A binder for this site has to cover an oily surface of leucines, isoleucines and valines while satisfying the serines, glutamates and other polar groups scattered through and around it. The target is ScpB, a subunit of the SMC-Scp complex from the Patescibacteria group, and the binder is a helical miniprotein of 89 residues. All structures and binding outcomes here are computed rather than measured.

Target sequence: MELDKQIEAILFWKGEPMTLADLCRALKAPSDEVKKALHILSEKLQGRGIAIIQTEEEIALATAPIARELIERVLKEELSKDLSKAALETLSIILYKGSLSRREIEYIRGVNSTTILRSLSLRGLVERTQSKIDERQFLYRGAVELYALLGITKAEDLPEFAAVQKELNAVNLESEGTLSPEDGESSEEVASETLHE

Starting binder: GDDEEFDELVEKLYEDSLKALIAKQIYRILYRRLKRKLKKEDPELFEFLKEVFKKYFDPSQRSKILEILIAKNNDEVREKLEEYKEENQ

Each design makes substitutions in the best design so far, initially the starting binder, and is compared with it.

## Design 1

Binder Ile22, in helix 2, rests against target Ser92, Leu95 and Tyr96. Binder Tyr14 touches target Pro159, and binder Leu30 grazes target Glu167. Could Y14H + I22E + L30R cost the binder some of its grip?

Yes, the predicted grip loosens greatly, and no reliable binding arrangement emerges. Burying a charge at position 22 is a likely cause, though no substitution is tested alone.

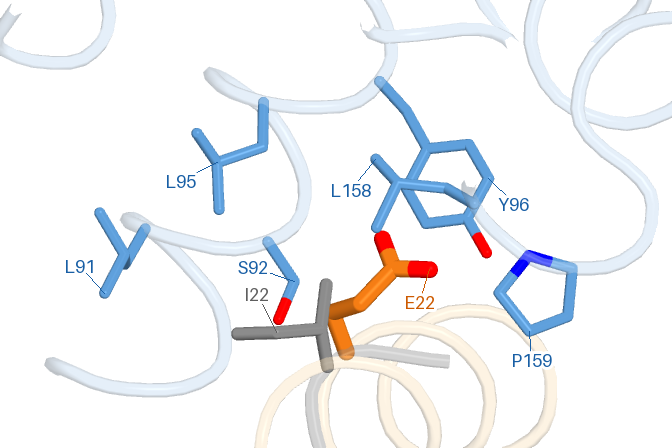
I22E, overlaid on the earlier pose, near target Ser92, Leu95 and Tyr96, with the old side chain gray, the new one orange and target residues blue. Throughout, dashed lines are the polar contacts of just the one model drawn; the discussion ignores those that don't recur across predictions.

## Design 2

Binder Tyr14 and Lys19 both touch target Pro159, the lysine also lying near positively charged target Arg68. Binder Ile22 covers target Ser92. Does Y14F + K19R + I22N improve binding?

No, predicted binding falls steeply. The binder shifts, Phe14 loses steady contact, Arg19 only brushes the surface and Asn22 moves to target Pro159. Asparagine probably suits the largely nonpolar site of isoleucine poorly.

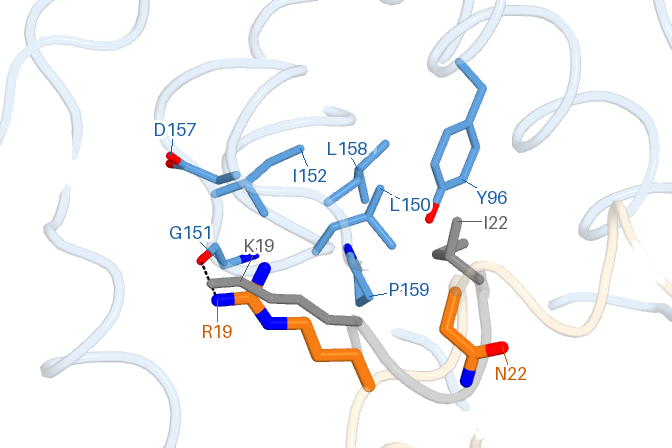
I22N and K19R with target Tyr96, Ile152 and Pro159.

## Design 3

Binder Leu18 lies against target Leu75 and Leu150, binder Ile26 against target Ser92, Tyr96 and Val164, and binder Tyr14 against target Pro159. Is binding lost with Y14W + L18V + I26K?

Yes, computed binding declines sharply, leaving the binder's placement uncertain. Lysine may be costly to bury, and valine may be too short to replace leucine.

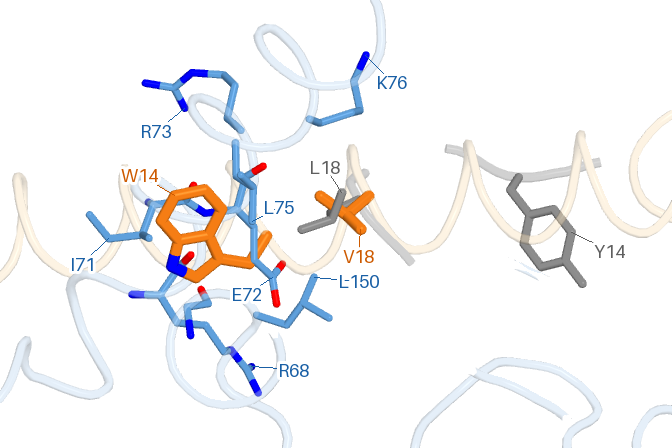
L18V and Y14W, overlaid on the earlier pose, with target Glu72, Leu75 and Leu150.

## Design 4

Binder Asp7 forms a salt bridge with target Lys85, while binder Leu21 and Ile70 touch target Leu88 and Glu167, respectively. Is D7E + L21Y + I70H an upgrade?

No, it is a large predicted downgrade. Tyrosine might crowd position 21, but without a dependable model of the complex, contacts cannot explain the result.

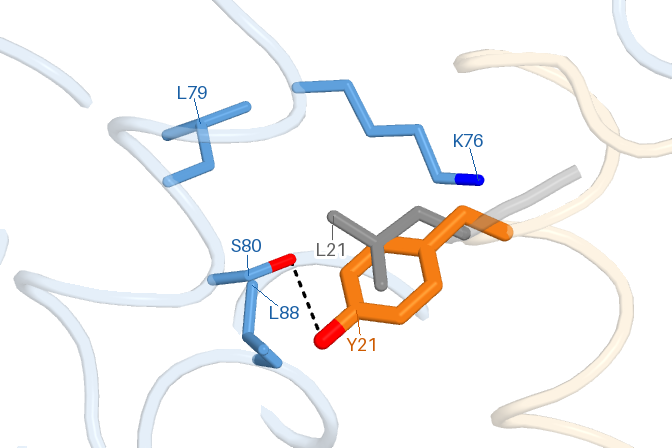
L21Y with target Leu79, Ser80 and Leu88.

## Design 5

Binder Ser17, in a loop, skims target Lys76, and binder Leu21 and Ile70 still meet target Leu88 and Glu167. Could S17N + L21D + I70Y weaken the hold?

Yes, the modelled hold is far weaker. The binder shifts, and Tyr70 makes only glancing contact. Asp21 stays against target Leu88, where its charge probably sheds water without gaining a partner.

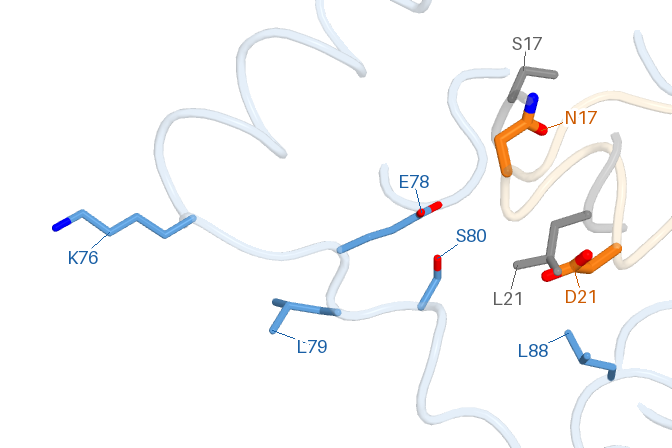
L21D and S17N with target Lys76, Ser80 and Leu88.

## Design 6

Binder Ile26 sits on target Ser92, Tyr96 and Val164. One helical turn along, Leu30 scarcely reaches target Glu167, while binder Leu49 has no steady target contact. Does I26M + L30F + L49M bind better?

Yes, predicted binding improves, and all three substitutions carry forward. Met26 additionally reaches target Ile93 and Leu168, and Phe30 settles against target Val164, Glu167 and Leu168. A flexible chain and a flat ring seem to fill this hydrophobic patch more completely, outweighing a lost salt bridge between binder Asp16 and target Lys76.

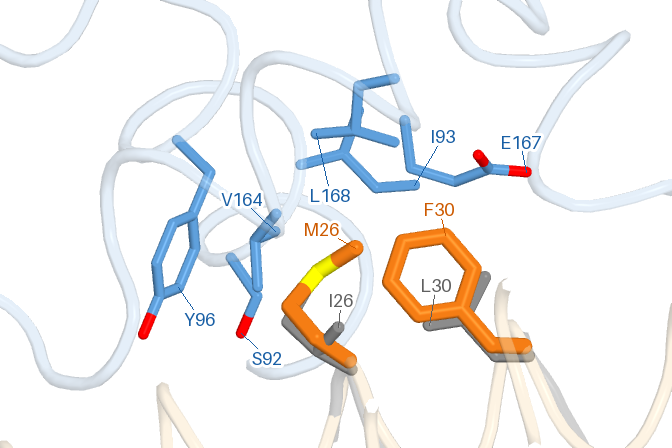
I26M and L30F with target Ile93, Val164 and Leu168.

## Design 7

Binder Leu18 now touches target Leu79, Leu149 and Leu150, binder Leu21 meets target Leu88, and binder Ile29 meets target Glu89 and Ile93. Is binding lost with L18I + L21W + I29H?

Yes, predicted binding drops far below that of Design 6. Trp21 reaches more of the target and His29 hydrogen-bonds to target Glu89, but the binder shifts, losing the hydrogen bonds from its Ile22 and Arg33. The added bulk may push helix 2 out of place.

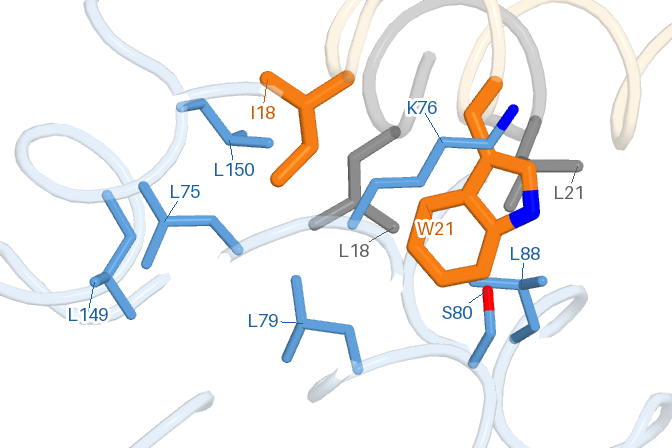
L18I and L21W with target Lys76, Leu88 and Leu150.

## Design 8

Binder Lys19 lies along target Ile152, Leu158 and Pro159. Binder Leu21 and Gln25 share target Leu88, the glutamine also reaching target Glu89 and Ser92. Is K19L + L21I + Q25S an upgrade?

No, it is a predicted sideways move, so Design 6 stays. Leu19 and Ile21 keep most of the old contacts, while Ser25 nearly lets go. These positions apparently allow some latitude, although gains and losses could be cancelling.

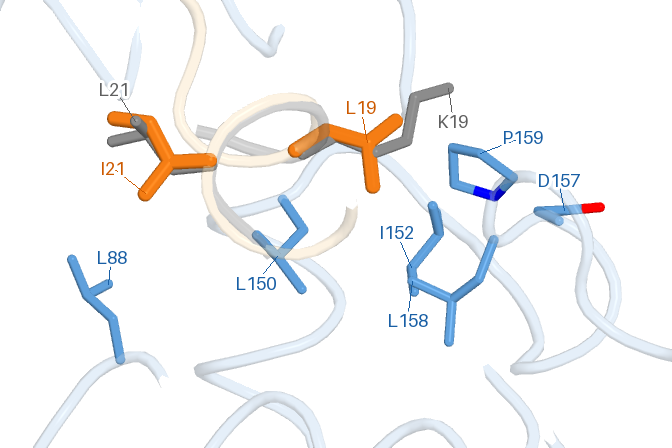
K19L and L21I with target Leu88, Ile152 and Pro159.

## Design 9

Binder Tyr14 and Ala23 touch target Pro159, and binder Met26 spans the patch around target Ile93, Tyr96 and Leu168. Could Y14F + A23G + M26S loosen the grip?

Yes, the computed grip is much looser, and the binder moves. Ser26 retains only target Val164, and Gly23 hardly touches. Serine probably leaves a cavity, while glycine may destabilize the helix.

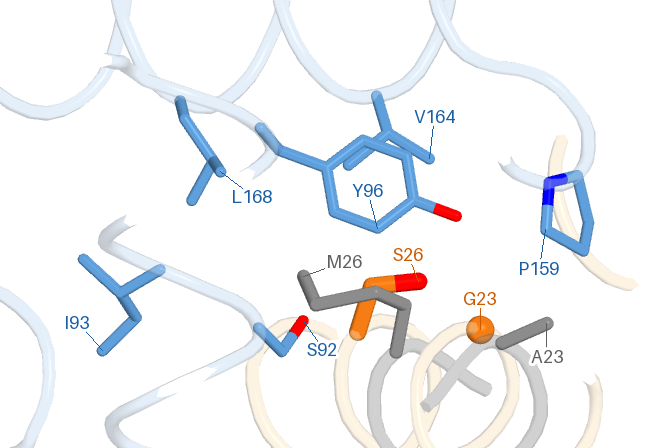
M26S and A23G with target Tyr96, Pro159 and Val164.

## Design 10

Binder Arg33 hydrogen-bonds to the backbone of target Tyr107, leans on target Val171 and pairs with target Glu174. Binder Ile29 touches target Glu89 and Ile93, and binder Ile70 touches target Glu167. Does I29P + R33N + I70M improve binding?

No, predicted binding is far poorer. Asn33 makes none of arginine's interactions, and Pro29 loses target Ile93. Asparagine is probably too short, and proline may distort the middle of the helix.

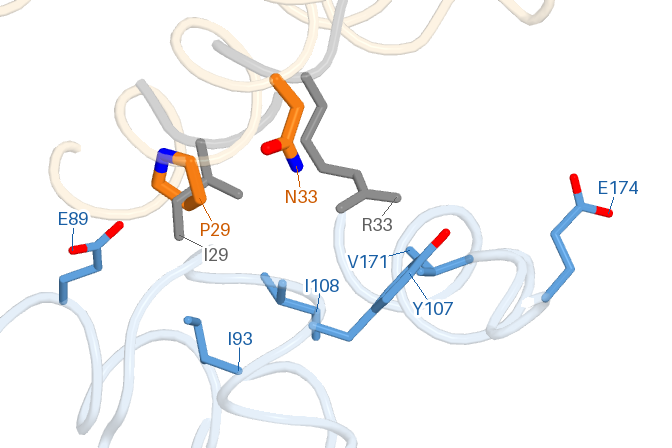
R33N and I29P with target Ile93, Tyr107 and Glu174.

## Design 11

Binder Phe30 covers target Val164, Glu167 and Leu168, binder Arg33 links target Tyr107 and Glu174, and binder Ser17 has no steady partner. Is binding lost with S17K + F30L + R33V?

Yes, a large loss is predicted, with no trustworthy placement of the binder. Shrinking the ring and removing the charge plausibly weakens neighboring anchors together.

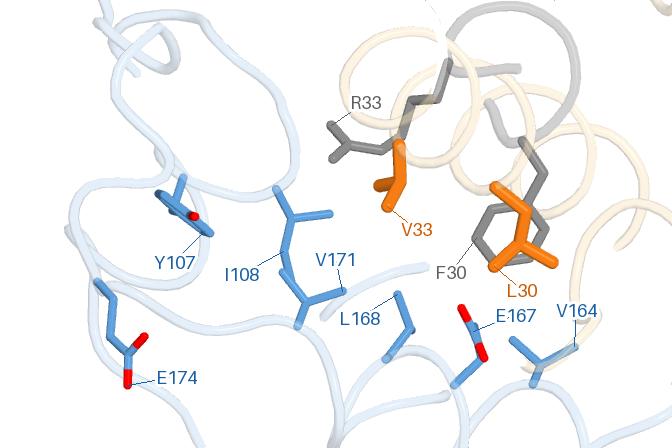
R33V and F30L, overlaid on the earlier pose, with target Tyr107, Leu168 and Glu174.

## Design 12

Binder Ile22 nestles against target Ser92, Leu95 and Leu150. Binder Ile29 meets target Glu89 and Ile93, and binder Ile70 meets target Glu167. Is I22N + I29L + I70N a step up?

No, it is a long step down in predicted binding. Leu29 and Asn70 keep their neighbors, and Asn22 hydrogen-bonds to target Ser92 but leaves target Leu95 and Leu150. That bond seemingly cannot repay the lost hydrophobic contact.

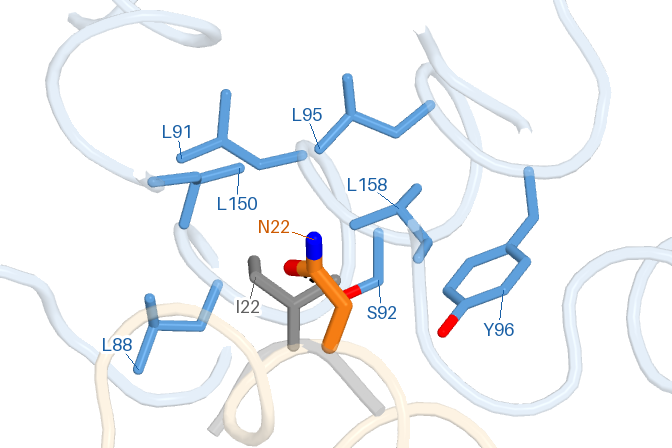
I22N with target Ser92, Leu95 and Leu150.

## Design 13

Binder Leu18 rests among target Leu79, Leu149 and Leu150, binder Met26 lies between target Ile93 and Leu168, and binder Ile70 adjoins target Glu167. Could L18Y + M26W + I70K cost some grip?

Yes, the expected grip weakens greatly. Trp26 reaches target Ile108 and hydrogen-bonds to target Ser92, but binder Phe30 loses target Val164 and Leu168. The larger ring may gain its contacts by displacing its neighbor.

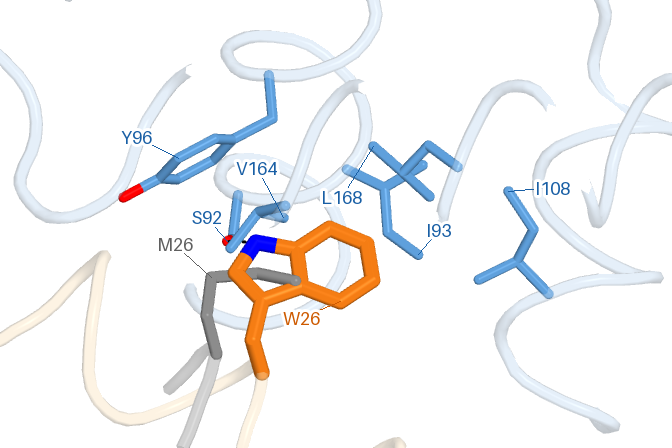
M26W with target Ser92, Ile108 and Leu168.

## Design 14

Binder Leu21 touches target Leu88, binder Phe30 covers target Val164, Glu167 and Leu168, and binder Leu66, in helix 4, meets target Glu160. Does L21M + F30W + L66A strengthen binding?

No, predicted binding declines. Trp30 keeps only target Glu167, Met21 makes faint contact and Ala66 has none that lasts. Tryptophan may be too wide for its site, and alanine too short.

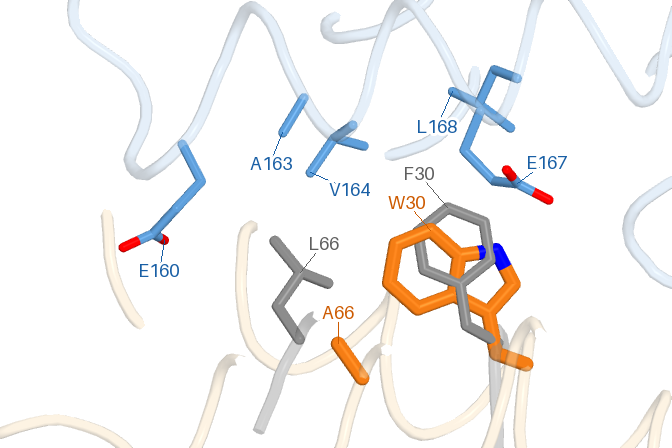
F30W and L66A with target Glu160, Val164 and Glu167.

## Design 15

Along helix 2, binder Ile22, Phe30 and Arg33 engage the target around Leu95, Leu168 and Glu174, respectively. Is binding lost with I22V + F30L + R33M?

Yes, modelled binding falls heavily. Val22 keeps the backbone hydrogen bond to target Ser92 but loses target Leu95, while Leu30 and Met33 only graze the surface. Hydrophobicity alone apparently cannot replace shape and charge.

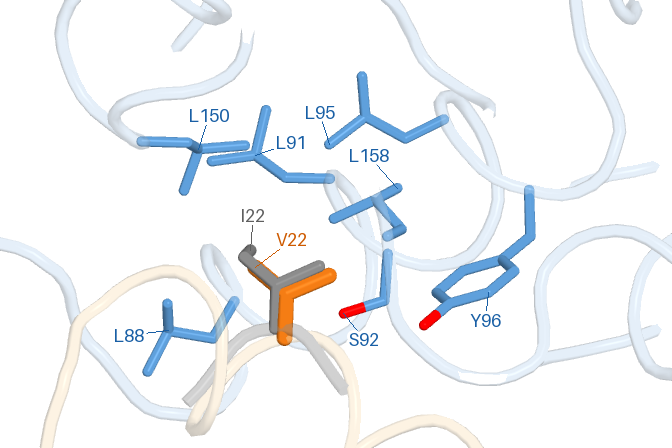
I22V with target Ser92, Leu95 and Tyr96.

## Design 16

Binder Arg32 and Arg33 form salt bridges with target Glu89 and Glu174, and binder Ser63 hydrogen-bonds to target Glu160. Is R32M + R33Q + S63D an upgrade?

No, it is a predicted downgrade, and those interactions all disappear. Removing positive charges and adding a negative one probably makes a poorer match for this acidic rim.

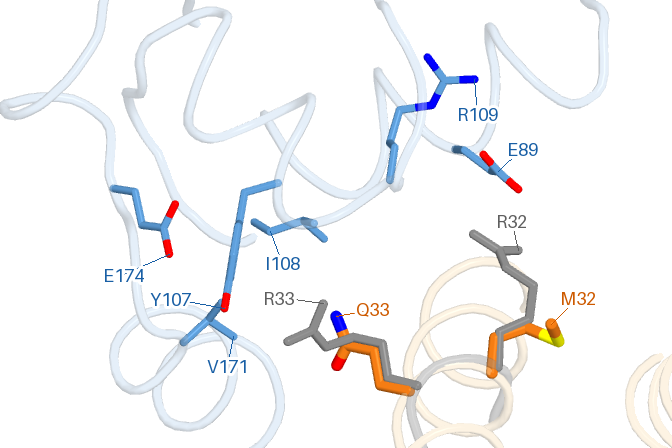
R33Q and R32M with target Glu89, Tyr107 and Glu174.

## Design 17

Binder Lys19, near the start of helix 2, touches target Ile152, Leu158 and Pro159. Binder Arg62 and Asn74, in helices 4 and 5, lack steady target contacts. Could K19P + R62P + N74P cost the binder some grip?

No, the predicted grip tightens, and all three substitutions are kept. Pro19 retains target Ile152, Pro62 brushes target Glu160, Pro74 stays clear, and binder Leu66 gains target Val164. These contacts hardly explain the gain. Proline often suits the first turn of a helix, so the set may stiffen the binder in a useful shape.

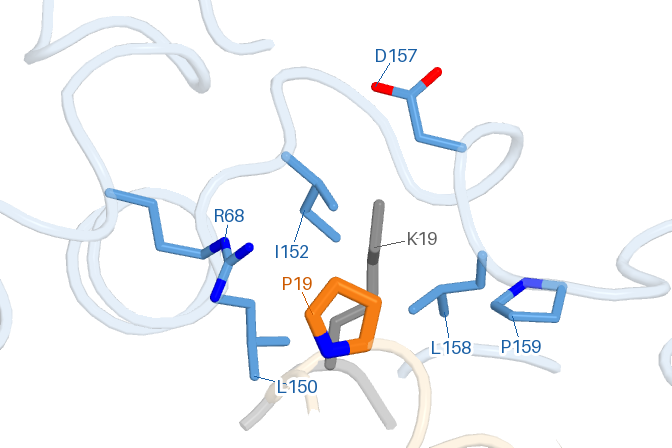
K19P with target Ile152, Leu158 and Pro159.

## What the target asks of a binder

Design 17 is the best overall. It carries K19P + I26M + L30F + L49M + R62P + N74P and is predicted to bind far better than the start, with a confidently modelled interface.

Final binder: GDDEEFDELVEKLYEDSLPALIAKQMYRIFYRRLKRKLKKEDPELFEFMKEVFKKYFDPSQPSKILEILIAKNPDEVREKLEEYKEENQ

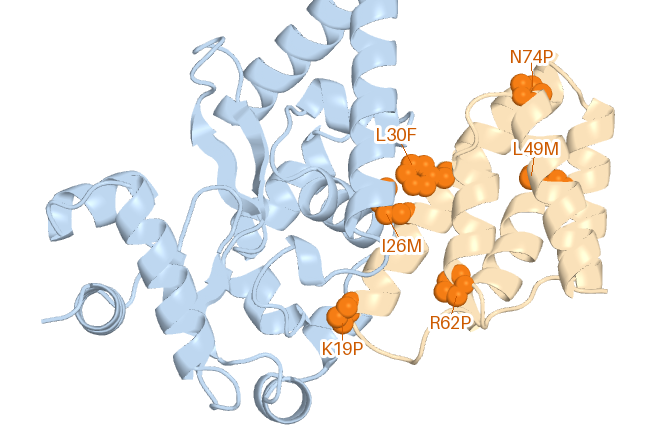
The final complex, with the target pale blue, the binder pale orange and side chains that differ from the start as orange spheres.

Because substitutions come in groups, preferences at single positions are inferences. The predictions favor an interface carried by binder helix 2, with closely fitted nonpolar side chains at its center: isoleucine at 22 beside target Leu95, methionine at 26 between target Ile93 and Leu168, and phenylalanine at 30 over target Val164. Binder Leu18, Ile29 and leucine or isoleucine at 21 extend that surface.

At the rim, they favor binder arginines at 32 and 33 facing target Glu89 and Glu174, with Ser63, Leu66 and Ile70 of binder helix 4 in support. They accept proline near the start of helix 2, but disfavor designs with proline or glycine in its middle, polar or charged residues at 22 and 26, tryptophan at 21, 26 or 30, or an uncharged replacement for binder Arg33.